# Shaping a minibinder against bacterial ribonuclease 3

A surface that mixes oily side chains, charges and exposed backbone poses an awkward chemical problem. A binder gains by covering the oily parts, but pays for any polar group it strips of water and leaves without a partner. The site here is such a surface on bacterial ribonuclease 3, an enzyme that cuts double-stranded RNA.

Target sequence: MINFPVWVIGLNSIMNSNQIEQIESILGHTFKDKALIKIALTHRSAKGENNERLEFLGDGILNFIVAELLYVRFQQLSEGDLSRLRSQLVKESTLCDIAKNLTIGDFLLLGEGELKSAGWRRPSILADSLEAIIAAIYLDDGIGKVKSFIERRFNEHIITIDPNKIHKDDKSLLQEFLQGKKIAIPEYTVIEIEGEPHAQVFEVKCRIPKLNIEKIGKGPSRKIAEQNAANLALIYLGKISGS

Starting binder: QQRPPTPAERIEIIGKIQSFTKILIEVLEELRAETDSELRAEKARFARIVARHIQLFLDLLAQ

Predicted structure:
Amino acid sequence: MINFPVWVIGLNSIMNSNQIEQIESILGHTFKDKALIKIALTHRSAKGENNERLEFLGDGILNFIVAELLYVRFQQLSEGDLSRLRSQLVKESTLCDIAKNLTIGDFLLLGEGELKSAGWRRPSILADSLEAIIAAIYLDDGIGKVKSFIERRFNEHIITIDPNKIHKDDKSLLQEFLQGKKIAIPEYTVIEIEGEPHAQVFEVKCRIPKLNIEKIGKGPSRKIAEQNAANLALIYLGKISGS
Amino acid sequence: QQRPPTPAERIEIIGKIQSFTKILIEVLEELRAETDSELRAEKARFARIVARHIQLFLDLLAQ
Repeated sequence: MINFPVWVIGLNSIMNSNQIEQIESILGHTFKDKALIKIALTHRSAKGENNERLEFLGDGILNFIVAELLYVRFQQLSEGDLSRLRSQLVKESTLCDIAKNLTIGDFLLLGEGELKSAGWRRPSILADSLEAIIAAIYLDDGIGKVKSFIERRFNEHIITIDPNKIHKDDKSLLQEFLQGKKIAIPEYTVIEIEGEPHAQVFEVKCRIPKLNIEKIGKGPSRKIAEQNAANLALIYLGKISGS
Repeated sequence: QQRPPTPAERIEIIGKIQSFTKILIEVLEELRAETDSELRAEKARFARIVARHIQLFLDLLAQ
């Protein structure tokens, strides 16, 4: 039987009460079970009980709550658009930005090698710790508290999302695929514009004559309608998933 | 609530403190030589994080 040394077992209790109060103030949540926040801040390099299981749970909670927020906020966006926005909000770079704003790196417990290699600034470590903290808040005080935390910390990222930027990748992907096959880039034609000038609906046809493909995308601008048409063409070609 | 470390565990903890102390000394040498204010602030932040780890291991020895 392998026994862990006392210092391995004790690392999860390394924060004194003052340091716990500091991170609680930064997070806006006072933990009833202090072990949860200590574990959430413990990287696997430090030995002992670490944040990997909390990160797993936090990923699920984050995706659910962000999906709900997007569903409520963007009532006229398609499932595909909502899925792309959710992916943008929960990706490593976004989580890293939020973790840096919270100064989570100052509170991490890292092993010697990770500390020397600047693990306290590493995007993956910071993002994983934020997901673990999300799980810790959930386990400590339930879905309502963690939803409030996510709303507060992600609000700026949600309000600054530009749907046009999300969709430009589909046009670029389709162009790359066609160029790799030595096929001409798609033709995009506006076939209809409906509604008042401040609430227009554009219909755009994406045409690939060599492959006999025509897909019609709709959106509140020409750019969005073009991206949606390209999205449908990529789905048809089996290059991305339709759901 | 945690039991005191055994004599063998104390030797291990002291070894960890010595390792982190070497890291702290290295960053302090870099601070002495650093002329850029932003890099100096980053190295000071790193030094504080290392010192925090040293303090935590010292707390284990005090049990």

All the complexes are computer models, and the outcomes are predictions drawn from them, not measurements.

The 63-residue binder has two helices. At the start, its opening loop and first helix touch the target's V6, W7, E112, L115 and K116, while its second helix meets target residues including L11, D106, L115 and W120. Each mutant is made from the running best and compared with it.

1. What do R3W and S19H do? They give a poorer predicted binder, so the starting design stays. Binder R3, in the loop, rests against target V6, and S19, in the first helix, grazes target E112. With rings at both positions, the mutant cannot be placed reliably on the target, leaving the cause open.

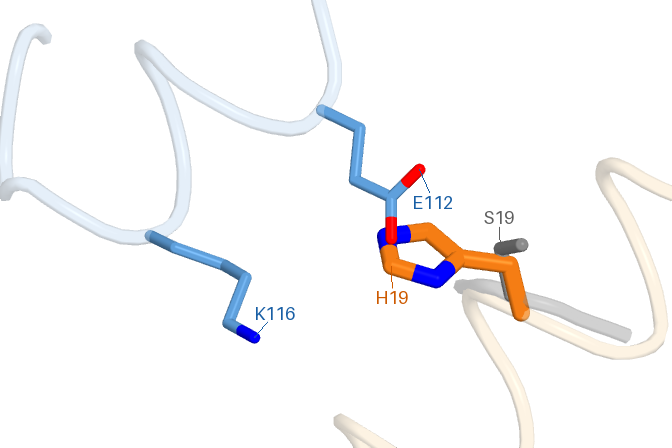
S19H overlaid on the earlier pose, with the old side chain gray, the new one orange, and target E112 and K116 blue. Each close-up shows one of several predicted models, with close polar atoms joined by dashes; a bond that most other predictions lack is treated as absent in the text.

2. How do S19Y and R52L fare? The pair scores below the starting design and is dropped. Tyrosine adds bulk beside target E112, while leucine removes the charge and reach of binder R52, which lies against target Q19 and F107 from the second helix. Either could matter, but the mutant has no trustworthy pose to inspect.

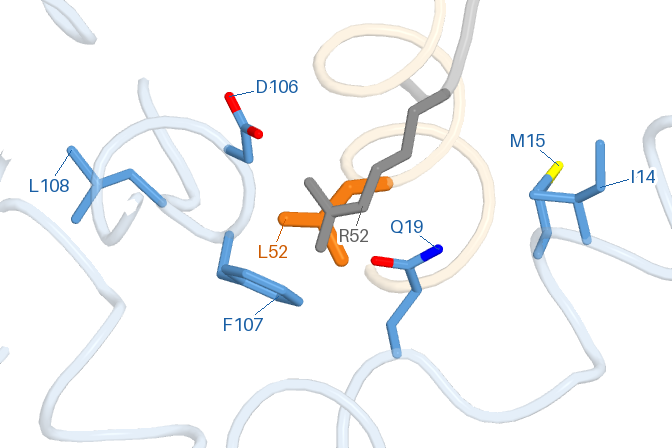
R52L with target I14, Q19, D106 and F107.

3. What about F46K and F57Y, both in the second helix? This is a predicted gain, and both carry forward. Binder F46 sat against target L115 and W120; lysine keeps the W120 contact and hydrogen-bonds to the backbone of target K116. At binder position 57, packing on target L11 gives way to a light touch on L109, and binder R45 and V50 lose some packing too. Lysine's carbon stem and polar tip may suit a spot where a ring adjoins exposed backbone, though neither replacement is tested alone.

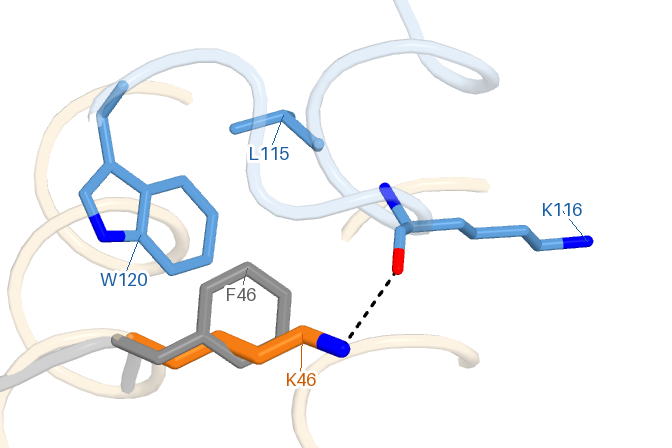
F46K with target L115, K116 and W120, the old binder overlaid on the new pose.

4. What happens with F20W, I23M, R52Q and L56I? The mutant is far inferior by the score, and none is kept. Binder F20 and I23 together cover target E112, L115 and K116, R52 now hydrogen-bonds to the backbone of target D106, and L56 brushes target L109. Both helices change at once, and without a dependable model of the complex the loss cannot be apportioned.

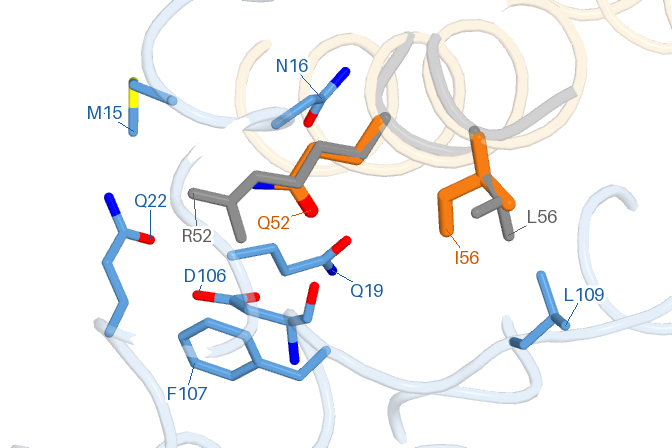
R52Q and L56I on the earlier pose, near target Q19, D106 and L109.

5. Where do S19L and R45Q lead? To a large predicted loss, so both are discarded. Binder R45 forms a salt bridge with target D106, which neutral glutamine cannot reproduce, and leucine at 19 would put an oily group near the target's charged E112. Both are plausible costs, although the mutant's placement is uncertain.

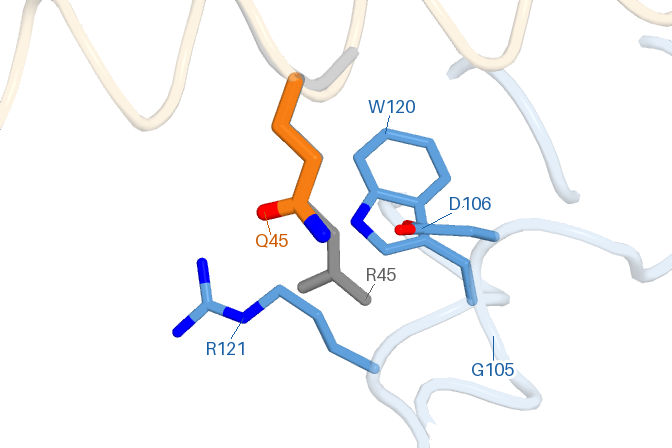
R45Q on the earlier pose, near target D106, W120 and R121.

6. How about E26M with K46H? This is a better predicted binder and becomes the running best. Binder E26, in the first helix, had no lasting contact, whereas methionine lies against target K116, whose long stem offers nonpolar surface. Histidine at 46 moves the backbone hydrogen bond from target K116 to L115, keeps W120 and adds A118. The added packing at either position could explain the gain.

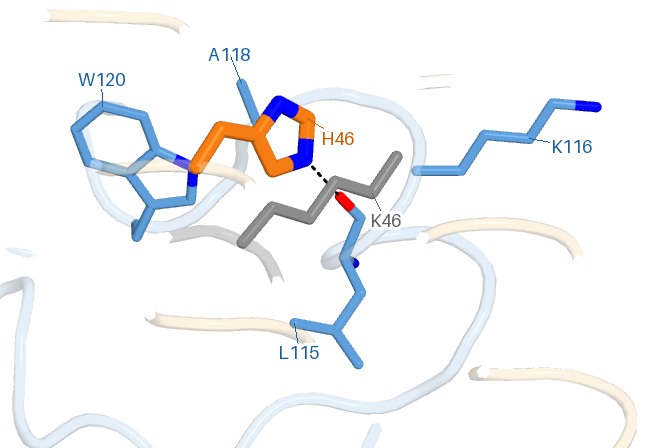
K46H with target L115, K116, A118 and W120.

7. What comes of V50F and L56F? The mutant is predicted to bind much more weakly and is set aside. In the second helix, binder V50 only skims target L115, and L56 skims target I14, M15, N16 and L109. Light contact need not mean spare room, and rigid rings may crowd these spots, though no reliable pose confirms it.

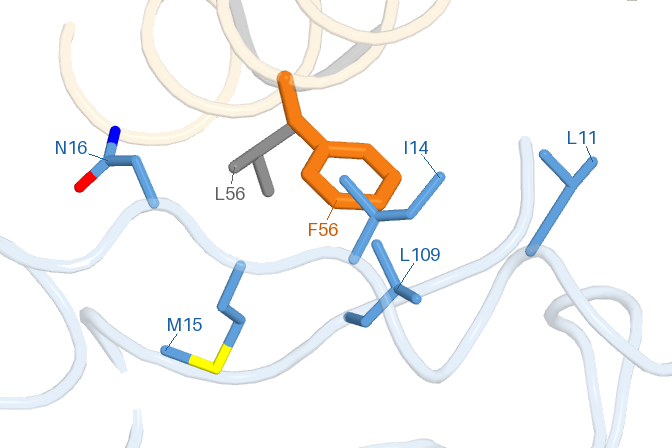
L56F on the earlier pose, near target I14, M15, N16 and L109.

8. What is the effect of H53Y and L56G? Together they score above the running best and are adopted. Binder H53 touched target L109 and L115 and hydrogen-bonded to the L110 backbone. Tyrosine nestles against target L11, I14 and L115 and bonds to the backbone of both L108 and L110. Glycine at 56 just grazes target I14 and may leave space for the larger ring. Elsewhere, binder E9 and I13 pick up target I9, while S19 loses its packing on target E112 and R52 lets go of target F107.

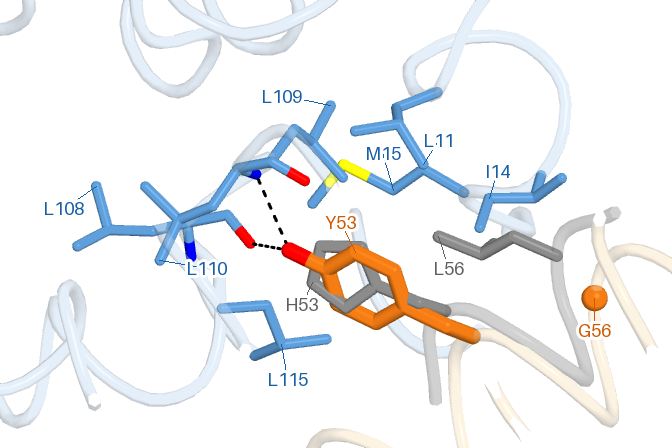
H53Y and L56G with target L11, I14, L108, L110 and L115.

9. How does the design respond to R3Y and I49M? It is inferior by the score, so neither stays. Binder R3 now leans on target W7, but tyrosine there finds no stable partner. Methionine at 49 keeps isoleucine's contacts with target D106 and W120 and adds L115. The lost loop contact, or the cost of ordering a flexible methionine, may outweigh that addition.

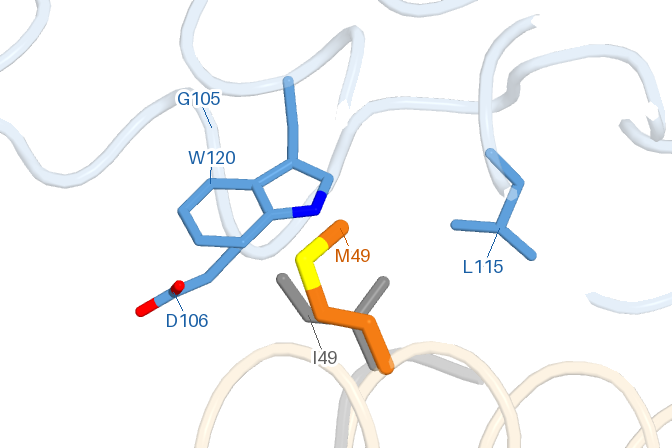
I49M with target D106, L115 and W120.

10. And F20L with L60I? This mutant is predicted to bind more tightly, and both replacements are kept. Leucine at 20 only brushes target E112 and L115, where phenylalanine packed against them. Near the end of the second helix, isoleucine at 60 retains target I14 and adds S13. Its branching may fit that edge better, but its share of the gain is unknown.

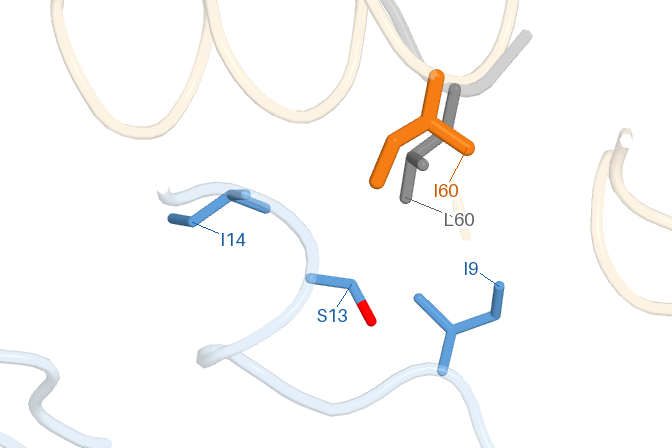
L60I with target I9, S13 and I14.

11. What do P5L and L39E bring? The mutant scores about level with the running best, which stays in place. Binder position 5, in the loop, swaps a faint contact with target W7 for one with I9. In the second helix, L39 had no regular partner, and glutamate there forms a salt bridge with target R121. An exposed charge pair may earn little because water already solvates both partners well.

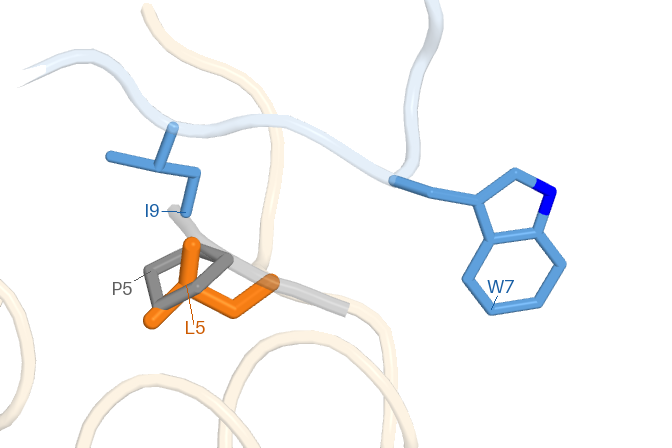
P5L with target W7 and I9.

12. What follows from I23V and G56D? A far poorer predicted binder, which is not kept. Valine shortens the binder side chain resting on target E112 and K116, and aspartate puts a charge near the target's oily I14. Lost packing or a buried charge could be responsible, but the modelled complex is too uncertain to say.

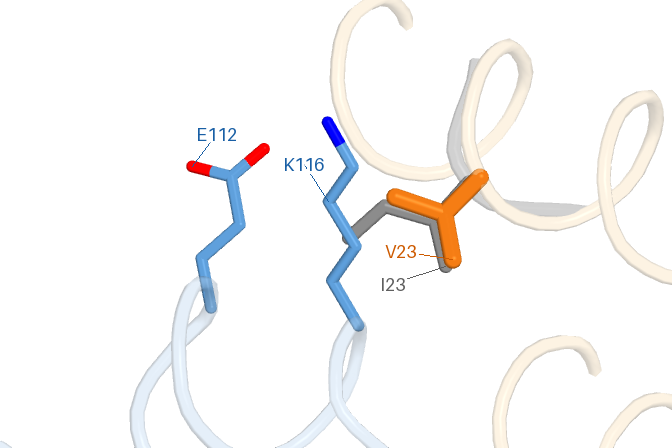
I23V on the earlier pose, near target E112 and K116.

13. How do L39E, R40K, E42M and D59E work out? The set is superior by the score, and all four carry forward. Binder E42 held a salt bridge with target R121; now E39 makes that bridge, and M42 lies against target W120 and R121. Binder position 40 still has no stable contact, and 59 still grazes target N16. Since L39E brought no gain alongside P5L, the benefit may come from methionine's packing while E39 takes over the charge pairing.

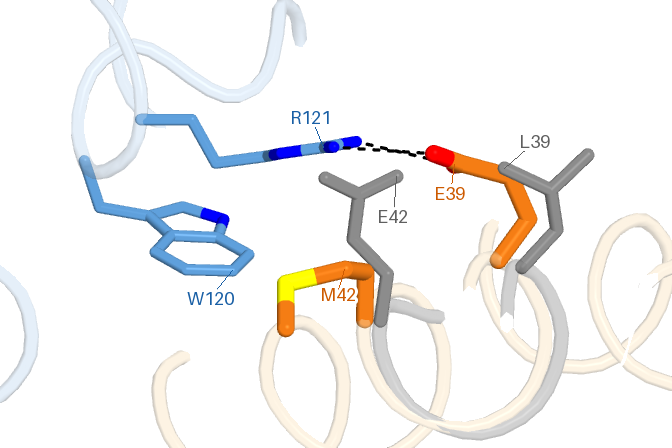
E42M and L39E with target W120 and R121.

14. What about L20I and Y53F? The predicted loss is large, and both are rejected. Isoleucine at 20 packs against target E112, which leucine only brushed. Phenylalanine at 53 keeps target L11, I14 and L115 and adds packing on L109 and L110, but the hydrogen bonds to the L108 and L110 backbone vanish. That suggests tyrosine's hydroxyl matters, although L20I may contribute.

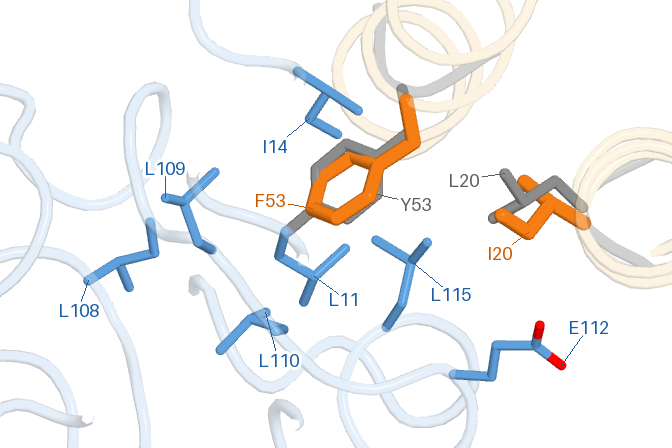
Y53F and L20I with target L108, L110, E112 and L115.

15. How do M42D and Y57L compare? They score far below the running best and are dropped. Aspartate at 42 trades methionine's packing on target W120 and R121 for a salt bridge to R121, while binder E39 loses its own. Binder Y57 by now covers target L11 and I14, but leucine reaches only I14. The bridge has merely moved, so the lost packing is the likely cost.

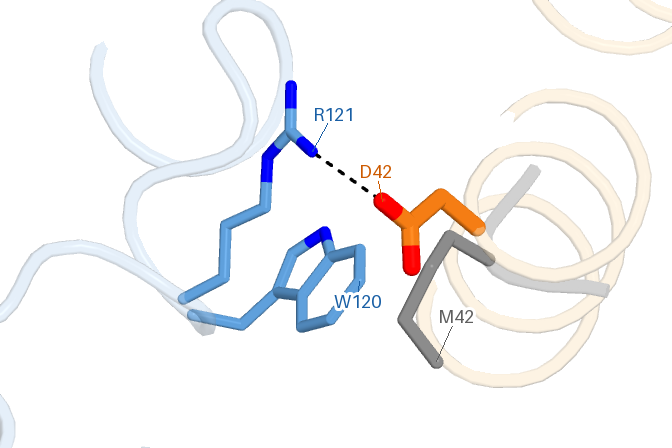
M42D with target W120 and R121.

16. What happens with Q2R and Y53W? Binding is predicted to be much weaker, and the running best stands. Binder Q2 rested on target W7, whereas arginine only skims target S13. Tryptophan at 53 touches the same target residues as phenylalanine did and likewise lacks tyrosine's backbone hydrogen bonds. Binder I23 also slips off target E112. Again, extra packing seems a poor substitute for those bonds, though the loop changes too.

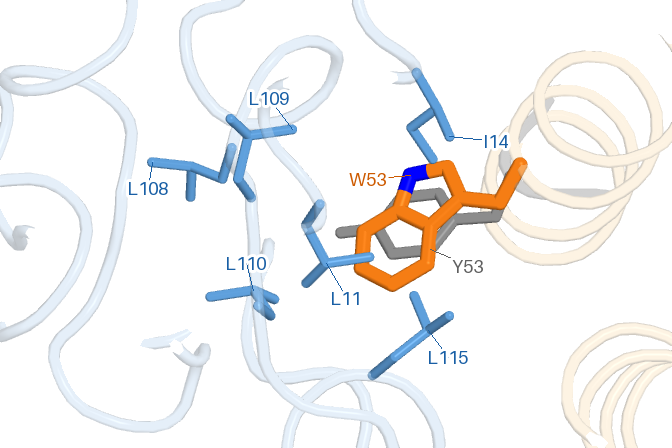
Y53W with target L11, I14, L108, L110 and L115.

17. Where do R52F and E59K leave the design? It becomes a poorer predicted binder, so neither is retained. Phenylalanine at 52 keeps target Q19 and adds I14, but gives up arginine's hydrogen bond to the target's D106 backbone. Binder position 59 grazes target N16 with either charge. The missing bond is the more visible explanation, though the charge reversal may also count.

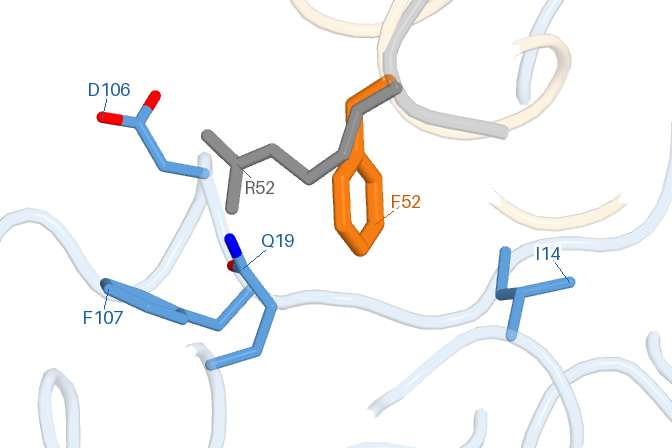
R52F with target I14, Q19, D106 and F107.

18. What do M26W and V50R do? The mutant is far inferior by the score and is discarded. Binder M26 lies against target K116, and V50 now sits on target L115. Tryptophan may be too bulky for the first spot, and arginine would bring a long, charged side chain to a nonpolar one. No credible pose emerges to test either idea.

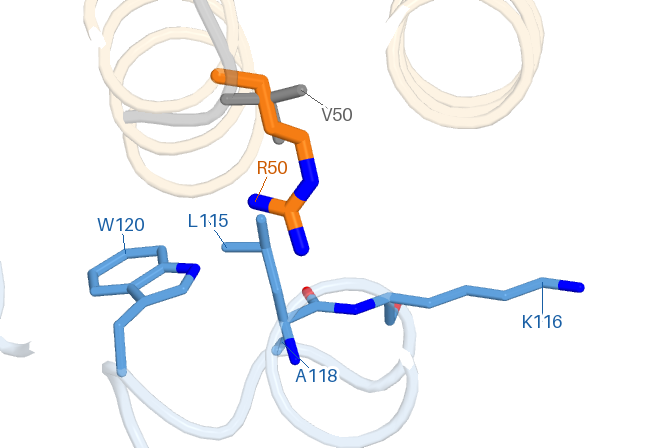
V50R on the earlier pose, near target L115, K116, A118 and W120.

The overall best is mutant 13, a far better predicted binder than the start, with a confidently modelled interface. It carries F20L, E26M, L39E, R40K, E42M, F46H, H53Y, L56G, F57Y, D59E and L60I.

Final binder: QQRPPTPAERIEIIGKIQSLTKILIMVLEELRAETDSEEKAMKARHARIVARYIQGYLEILAQ

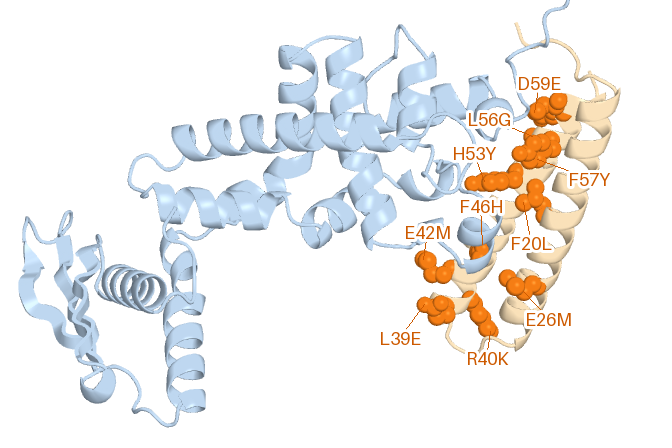
The whole final complex, with the target pale blue, the binder pale orange and side chains that differ from the start as orange spheres.

What does this target want from a binder? Replacements always came in groups, so single-position preferences are inferences. The predictions favor a second helix that combines packing with hydrogen bonds to the target's backbone: tyrosine at 53 for target L108 and L110, histidine at 46 for target L115, and arginine at 52 for target D106.

Around these, they favor nonpolar cover. Binder M42 and I49 meet target W120, V50 meets target L115, and Y57 and I60 meet target I14. Binder I23 and M26 rest on target K116, while Q2, R3, E9 and I13 cover the target's W7 and I9. Charges are matched, with binder R45 and R48 paired to target D106, and binder E39 to target R121.

The predictions disfavor mutants that swap the binder's Y53 for another large ring, replace R45, R52 or I23, enlarge S19 or V50, or put an aromatic ring or an acid at 56. Above all, they favor side chains that cover the oily surface while giving the backbone beside it a hydrogen-bonding partner.